# Shaping a nanobody against a NifU N-terminal domain

The target was a NIF system FeS cluster assembly protein with a NifU N-terminal domain, from unclassified Pelagibacteraceae. The sequence used may represent just one domain.

Target sequence: MDLDIIKIASDTTNNKILKDYTHRSKYKNKTCGDIIEMRVNIKKNIIQDIGYQTKSCVYCQASASLISHKLIKKSKNKVNYLLKNLIDYFENEIKPLPKNLNKFNKLFNKKNISRKNCVLMPLIALKKLSIDE

Starting nanobody (VHH) sequence: QVQLQESGGGLVQPGGSLRLSCAASGDVFSIQVLGWYRQSPGKQRELVATISSGGDTEHVYSVKGRFTISRENAKNAWYLQMNSLKPEDTGVYYCHAFVYGSGFSWGQGTQVTVSS

Modelled complex:
Amino acid sequence: MDLDIIKIASDTTNNKILKDYTHRSKYKNKTCGDIIEMRVNIKKNIIQDIGYQTKSCVYCQASASLISHKLIKKSKNKVNYLLKNLIDYFENEIKPLPKNLNKFNKLFNKKNISRKNCVLMPLIALKKLSIDE
Amino acid sequence: QVQLQESGGGLVQPGGSLRLSCAASGDVFSIQVLGWYRQSPGKQRELVATISSGGDTEHVYSVKGRFTISRENAKNAWYLQMNSLKPEDTGVYYCHAFVYGSGFSWGQGTQVTVSS
Repeated sequence: MDLDIIKIASDTTNNKILKDYTHRSKYKNKTCGDIIEMRVNIKKNIIQDIGYQTKSCVYCQASASLISHKLIKKSKNKVNYLLKNLIDYFENEIKPLPKNLNKFNKLFNKKNISRKNCVLMPLIALKKLSIDE
Repeated sequence: QVQLQESGGGLVQPGGSLRLSCAASGDVFSIQVLGWYRQSPGKQRELVATISSGGDTEHVYSVKGRFTISRENAKNAWYLQMNSLKPEDTGVYYCHAFVYGSGFSWGQGTQVTVSS
């Protein structure tokens, strides 16, 4: 296990029930039965807060932690940017992530390809929210 | 839930050795990763070493070759063997488990002081 994965997953700041939300989704990974719920509060095109609840492996928890930190207090347009760059990495091509996504390199790399379904769970849940409309 | 209890800390001279123990109780079969963290005075808690349920180990560069994480399955116990201790290894050492379904569990911490 990469030490950075445990470090990232242990930051549980946003692993919480977000009561004041505008968007909510739930995704279940049918292969392993892991689940994640994501709730997002958007006001004036800015993501005010994100909360996630999950029963999942450590890779999913690390992914959810990184994604929530990256998006809180940012424009909702950044959601589509993350979805495009991070989902395509595992599904289409293995190519370097942009430099402003360097923290995601610890999860989105060749060593973790066997864990891609876990790593992608929060992004799939985020895509289901349709925030970038 | 999982409960974790550390032991084995103490005062030691530079170059000395200590062995920390972490005993787990409760839902121990759900532990996917156990790690040792340390917190030096005035600093944030930092990861030192991990061992997965499959037995894979990793150590941070600053302790590689000096510290060894291990597991004793029969006792539901984990260890951190610390050799060639340096003053910068001083801190509170915590065992920390990722438990599937429950999230993270922390031990209470044990003090390690390396001083001449």

The target site included the N-terminal helix and its flanking loops (Met1 to Thr12), a loop and strand at Cys32 to Asp34, and a stretch from Thr54 to Gln61 that ran from a strand into another helix. Residues are numbered sequentially along each chain, without an antibody numbering scheme. However plausible they seem, all structures and binding effects here were computed, and none was measured.

## CDR3 and its neighbours near the target's Asp34

Trial 1 changed the binder's glutamine 32 to tryptophan, threonine 50 to alanine, glutamate 58 to valine and glycine 101 to glutamine. Thr50 and Glu58 had rested against the target's Leu3, while Gln32 had grazed its Cys57 and Val58, and Gly101 its Lys55. The set was predicted to be damaging. No reliable bound structure emerged, and no single replacement could be blamed.

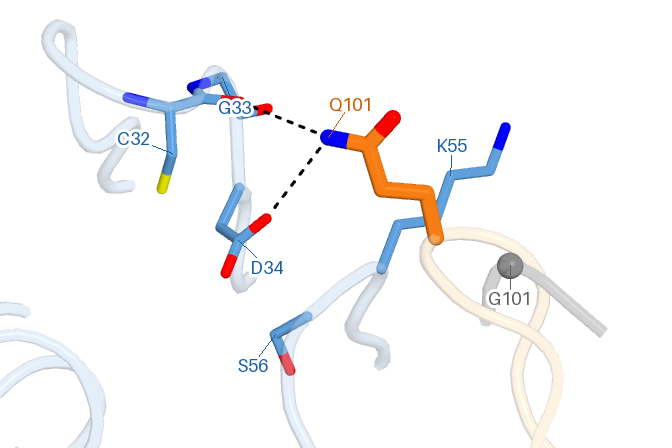
Glycine 101 to glutamine near the target's Cys32, Asp34 and Lys55, with the old side chain gray, the new one orange and target residues blue. Here and below, any dashes link polar atoms that lie close in one sampled model; only those that persist from model to model count as bonds in the text.

Trial 2 changed only glycine 101, with its faint touch on the target's Lys55, to arginine. This was predicted to be strongly advantageous and was carried forward. Arg101 formed a salt bridge with the target's Asp34, hydrogen-bonded to the Cys32 backbone, lay against Lys55 and made a backbone-to-backbone hydrogen bond with Ser56. The binder's Tyr100 also gained contact with the target's Cys57. Arginine probably suited this spot because its long chain could lie along the lysine while its positive tip reached the aspartate.

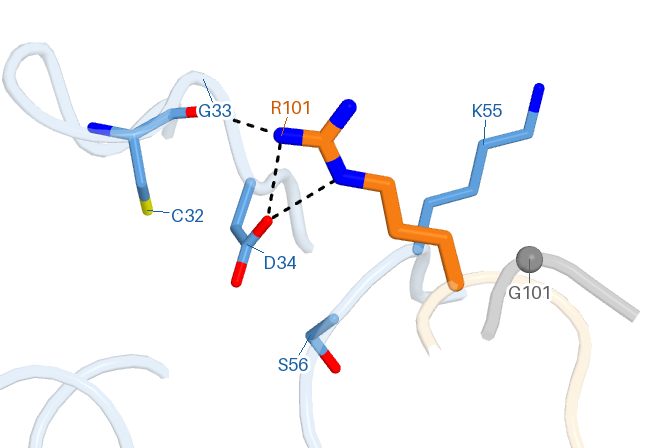
Glycine 101 to arginine beside the target's Cys32, Asp34, Lys55 and Ser56.

Trial 3 combined phenylalanine 29 to serine, serine 30 to arginine, glutamine 32 to glutamate and arginine 101 to glycine. The first two had no lasting target contacts, Gln32 now met the target's Cys57 and hydrogen-bonded to the Val58 backbone, and Arg101 held the network just described. The combination was expected to hurt badly. Glu32 kept glutamine's contacts and positions 29 and 30 stayed uninvolved, but Gly101 only brushed Lys55. Although Tyr100 picked up contact with that lysine, losing arginine's network was the likeliest cause.

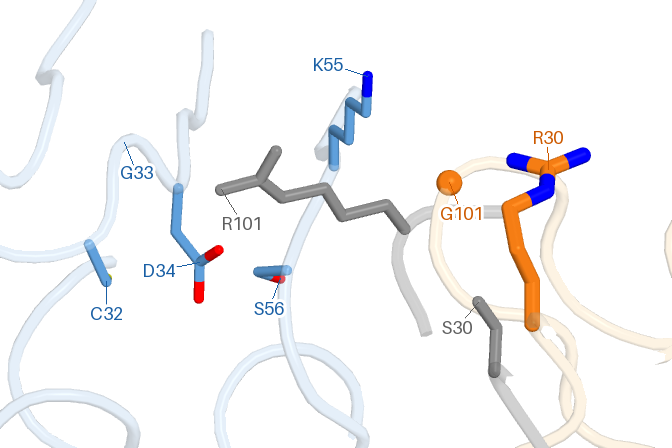
Arginine 101 to glycine and serine 30 to arginine, shown with the target's Cys32, Asp34, Lys55 and Ser56.

## The hydrophobic centre and its surroundings

In trial 4, the binder's valine 33, which sat against the target's Ile6, went to phenylalanine. The replacement was predicted to be damaging. The ring kept Ile6 and also reached Val58, so the contacts alone did not explain the result. It may have been too bulky to fit comfortably between the two helices.

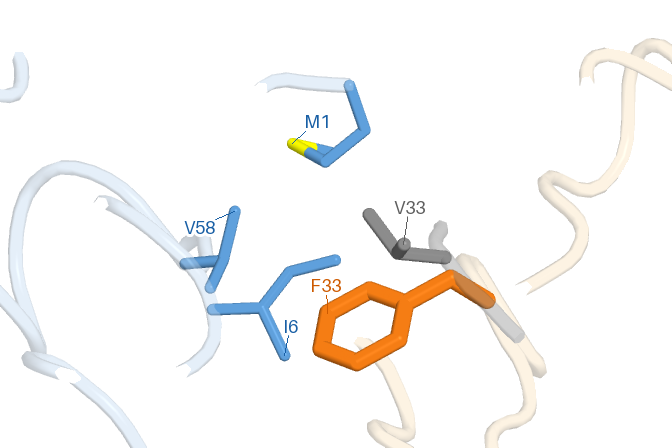
Valine 33 to phenylalanine near the target's Met1, Ile6 and Val58.

Trial 5 changed valine 33 to alanine, threonine 50 to arginine, glutamate 58 to methionine and tyrosine 100 to leucine. The first three had together covered the target's Leu3 and Ile6. Tyr100 had hydrogen-bonded to its Asp34 and leaned on Asp34, Ser56 and Cys57. Together the replacements were predicted to be severely damaging, and the complex could not be modelled with confidence. Leucine lacks tyrosine's hydroxyl, and arginine brought charge to a nonpolar patch, but their effects could not be separated.

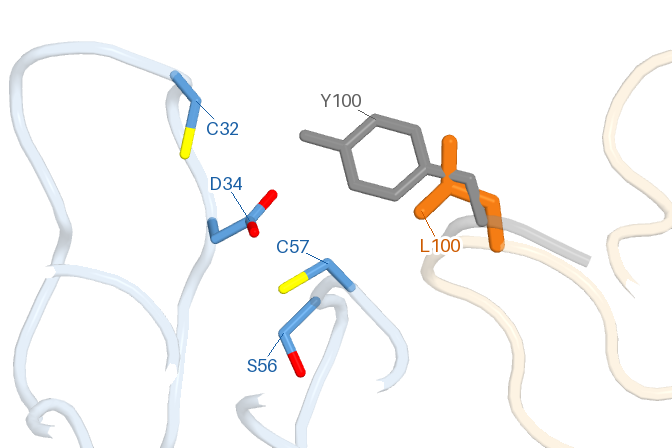
Tyrosine 100 to leucine beside the target's Asp34, Ser56 and Cys57.

Trial 6 changed glutamine 32 to glutamate alone, at the contact with the target's Cys57 and the Val58 backbone. It was predicted to be tolerated, with no clear gain, and was not kept. Both interactions survived, probably because the two side chains are similar in shape and either can accept a hydrogen bond.

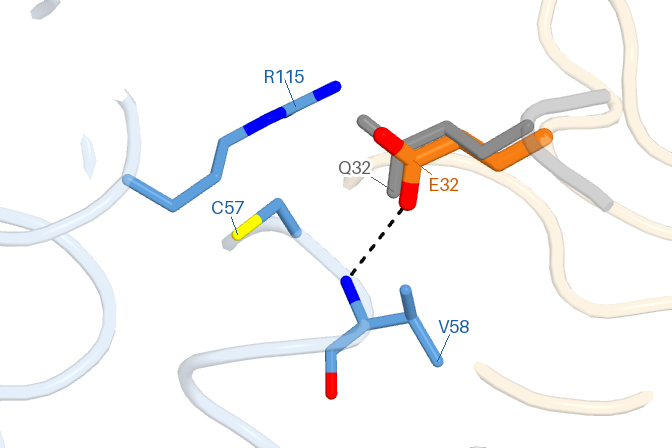
Glutamine 32 to glutamate near the target's Cys57, Val58 and Arg115.

The binder's Phe98 lay against the target's Cys57, Val58 and Gln61, and trial 7 changed this phenylalanine to threonine. That was expected to hurt greatly. No dependable binding arrangement was found, which suggested that a small side chain could not cover the surface the ring had occupied.

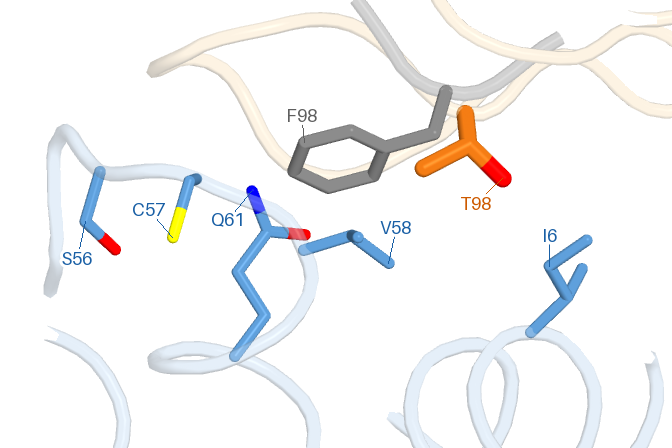
Phenylalanine 98 to threonine near the target's Cys57, Val58 and Gln61.

Trial 8 changed threonine 50 to arginine, tyrosine 100 to arginine, arginine 101 to tyrosine and phenylalanine 104 to tyrosine. Thr50 had touched the target's Leu3 and Ile6, Tyr100 and Arg101 had both bonded to Asp34, and Phe104 had covered Ala9 and Ser10. The prediction was that this set would be highly damaging, and it left the nanobody's placement uncertain. A neighbouring arginine evidently did not rescue the loss of Arg101 here, though any of the replacements could have contributed.

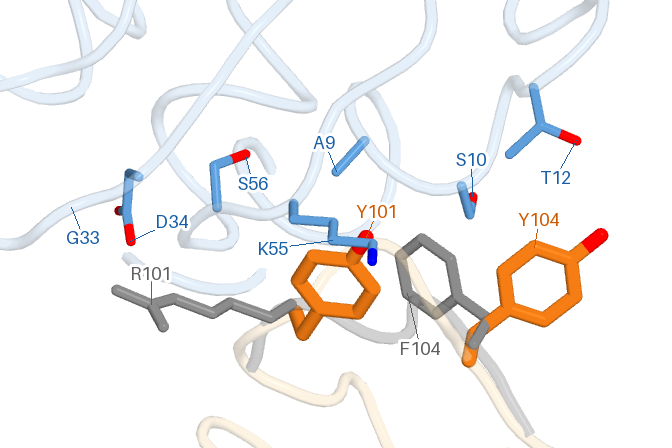
Arginine 101 to tyrosine and phenylalanine 104 to tyrosine, laid onto the earlier design's pose, with the target's Ala9, Ser10, Asp34 and Lys55.

Trial 9 took arginine 101, the salt-bridge partner of the target's Asp34, to methionine. This was expected to hurt severely, and no trustworthy complex was obtained. Methionine is long and flexible but has neither arginine's charge nor its side-chain hydrogen-bond donors, so reach alone was probably insufficient.

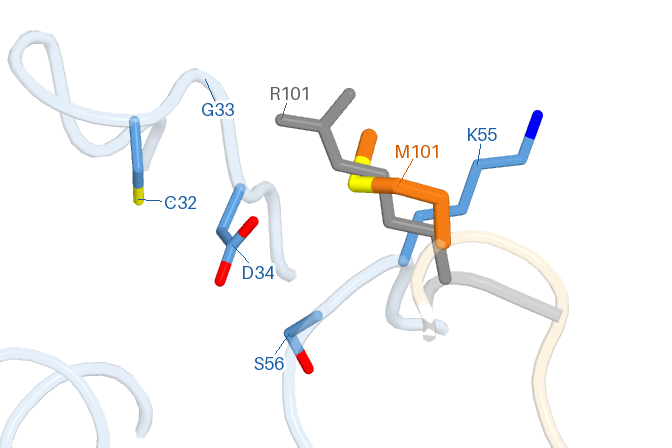
Arginine 101 to methionine beside the target's Cys32, Asp34 and Lys55.

Trial 10 changed the binder's histidine 59, which only skimmed the target's Leu3, to leucine. Predicted binding was essentially unchanged, and the best design so far stood. Leu59 was just as marginal, probably lying too far out for its hydrophobicity to matter.

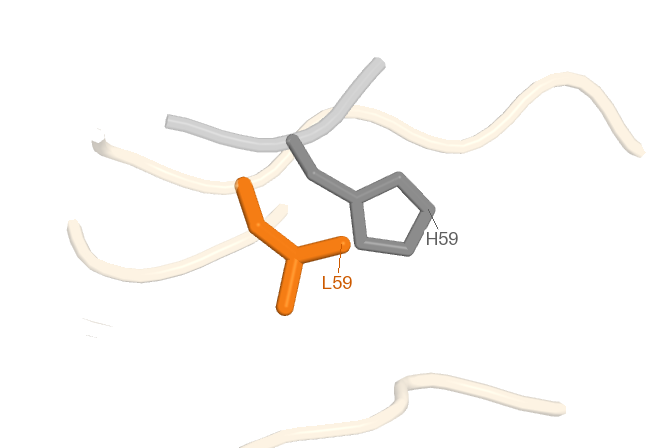
Histidine 59 to leucine, with no target residue close enough to be drawn.

Trial 11 changed phenylalanine 98 to aspartate at its contact with the target's Cys57, Val58 and Gln61. The replacement was predicted to be very damaging, with no convincing bound structure. Like threonine, aspartate is small and polar, and its charge would be costly to bury. Both results pointed to a need for a large nonpolar side chain.

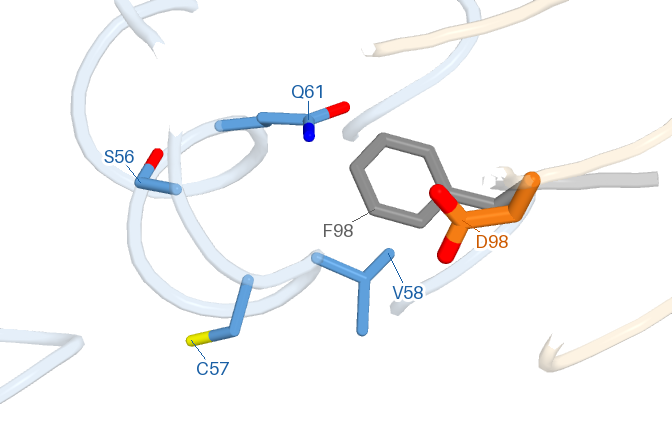
Phenylalanine 98 to aspartate near the target's Cys57, Val58 and Gln61.

## Along the target's N-terminal helix

In trial 12, the binder's phenylalanine 104, which lay over the target's Ala9 and Ser10, went to valine. This was expected to hurt. Val104 made only a glancing contact with Thr12. The binder's His96 gained a hydrogen bond to Ser10, and Phe98 picked up Ala9 and Ser10, but Phe98 lost Cys57 and Thr50 lost Leu3. The rearrangement apparently did not make up for position 104 leaving the helix.

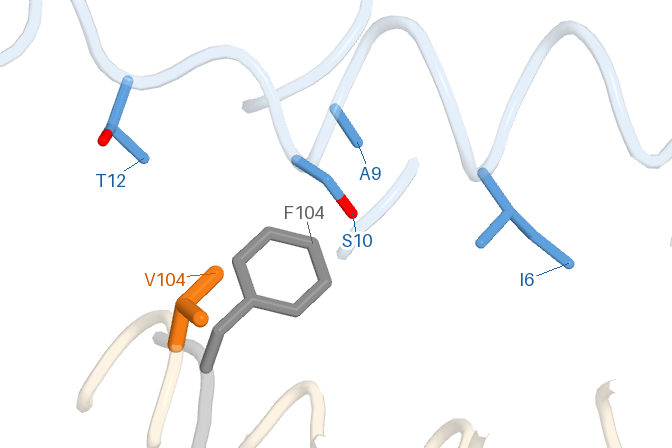
Phenylalanine 104 to valine near the target's Ala9, Ser10 and Thr12.

Trial 13 changed the binder's glutamate 58, a neighbour of the target's Leu3, to phenylalanine. It was predicted to be damaging. Phe58 still met Leu3, but Thr50 no longer did. The ring may have displaced a useful contact, even though its chemistry seemed to suit a leucine.

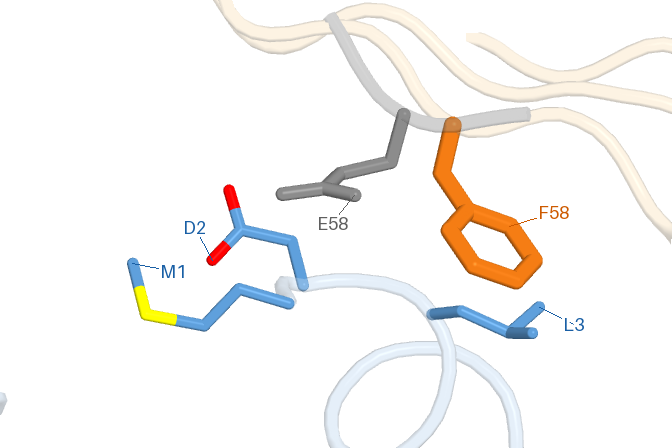
Glutamate 58 to phenylalanine beside the target's Met1, Asp2 and Leu3.

Trial 14 changed phenylalanine 104, still on the target's Ala9 and Ser10, to proline. The replacement was expected to help and joined Arg101 in the best design so far. Pro104 nestled against Ser10 and Thr12. In the binder, His96 gained a hydrogen bond to the target's Ser10, Phe98 gained Ala9 and Gln32 settled against Val58, while Leu47 lost Lys7 and Phe98 lost Cys57. Valine had also allowed the His96 bond, so that bond alone could not explain the gain. Proline probably did better by staying against the target and stiffening CDR3.

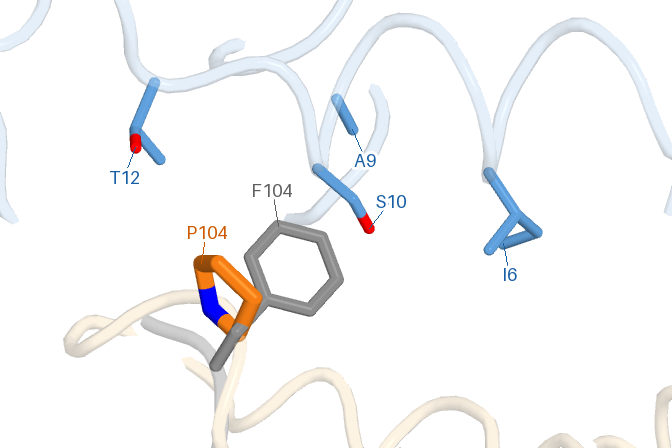
Phenylalanine 104 to proline near the target's Ala9, Ser10 and Thr12.

## The rim of the interface

Trial 15 combined glutamine 32 to glutamate, serine 52 to methionine, glycine 54 to serine and serine 102 to valine. Gln32 had engaged the target's Cys57 and Val58, Ser102 had brushed Gln61, and the other two had no persistent contacts. The set was predicted to be advantageous, and all four were carried forward. Met52 now lay against the target's Met1, while the other positions kept their earlier contacts or lack of them. That new nonpolar contact was a plausible cause, especially as Glu32 alone had been neutral earlier, but Met52 was never tested separately.

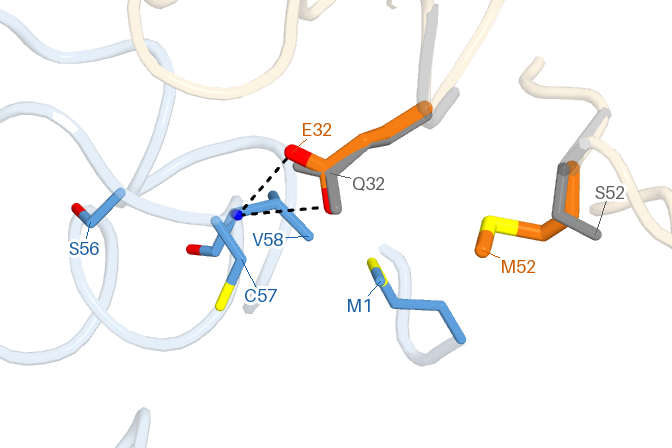
Glutamine 32 to glutamate and serine 52 to methionine, with the target's Met1, Cys57 and Val58.

Trial 16 changed the binder's glycine 103, in light contact with the target's Gln61, to leucine. This was expected to hurt. Leu103 merely grazed Asn15. Pro104 traded the target's Ser10 for Gln61, Phe98 did the reverse, and His96 lost its hydrogen bond to Ser10. The loop may have needed glycine's small size or backbone freedom to hold its shape.

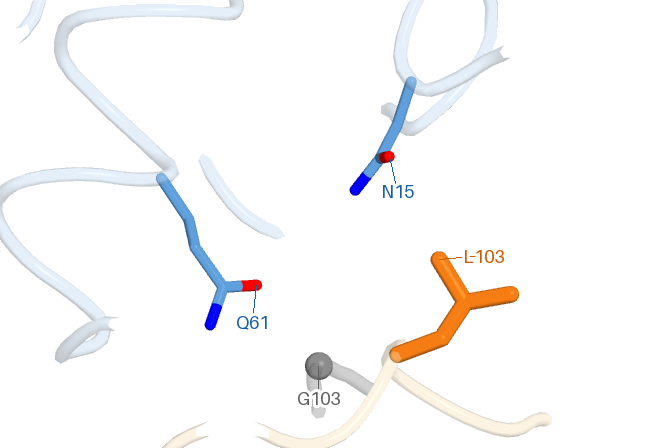
Glycine 103 to leucine near the target's Asn15 and Gln61.

Trial 17 changed the binder's phenylalanine 29, which had no regular target contact, to serine. It was predicted to be tolerated but brought no clear benefit, and was not adopted. Ser29 also stayed clear of the target, which probably explained the indifference, although the binder's Val33 lost a contact with the target's Met1.

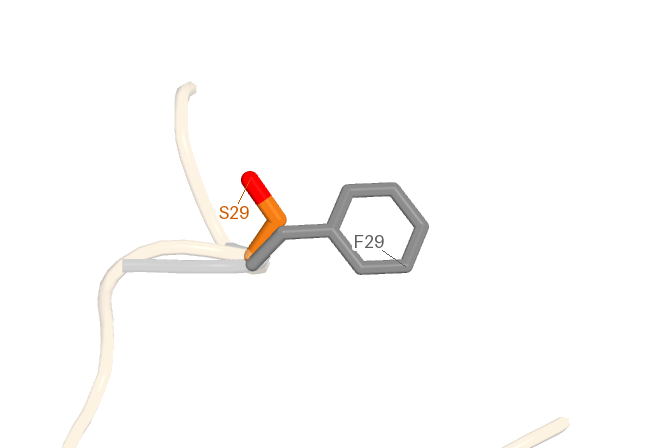
Phenylalanine 29 to serine, with no target residue near enough to be drawn.

## The interface as a whole

The best design overall came from trial 15 and carried Glu32, Met52, Ser54, Arg101, Val102 and Pro104. Its interface was modelled with confidence, and its predicted binding was far better than that of the starting nanobody.

Final sequence: QVQLQESGGGLVQPGGSLRLSCAASGDVFSIEVLGWYRQSPGKQRELVATIMSSGDTEHVYSVKGRFTISRENAKNAWYLQMNSLKPEDTGVYYCHAFVYRVGPSWGQGTQVTVSS

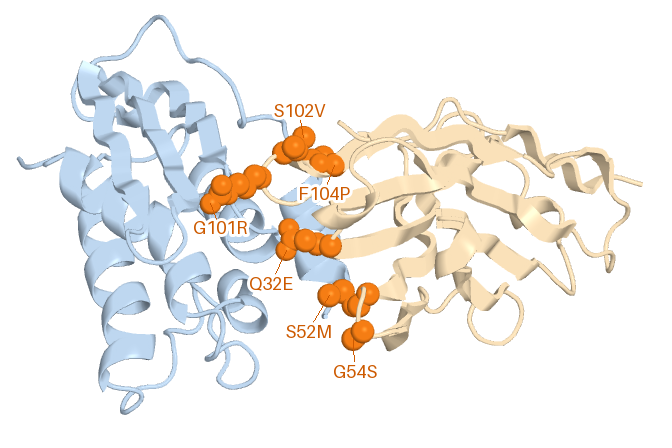
The whole final complex, with the target pale blue, the binder pale orange and side chains that differ from the start as orange spheres.

The predictions favored a binder anchored by CDR3. Position 101 called for arginine's long, positive, hydrogen-bonding side chain at the target's Asp34 and Cys32, and position 98 for a large nonpolar ring against its Ala9, Val58 and Gln61. Tyr100 also bonded to Asp34, though it was never replaced alone. Glycine at 103 and proline at 104 were preferred, with the binder's His96 and Trp106 meeting the target's Ser10.

Around the target's Met1, Leu3 and Ile6, the predictions favored keeping the binder's Val33, Leu47, Thr50 and Glu58, with Met52 a possible extra contact. Position 32 accepted glutamine or glutamate as a partner for the target's Val58 backbone. The replacements to avoid were aromatic bulk at 33 or 58, small polar residues at 98, loss of arginine at 101, leucine at 103 and valine at 104.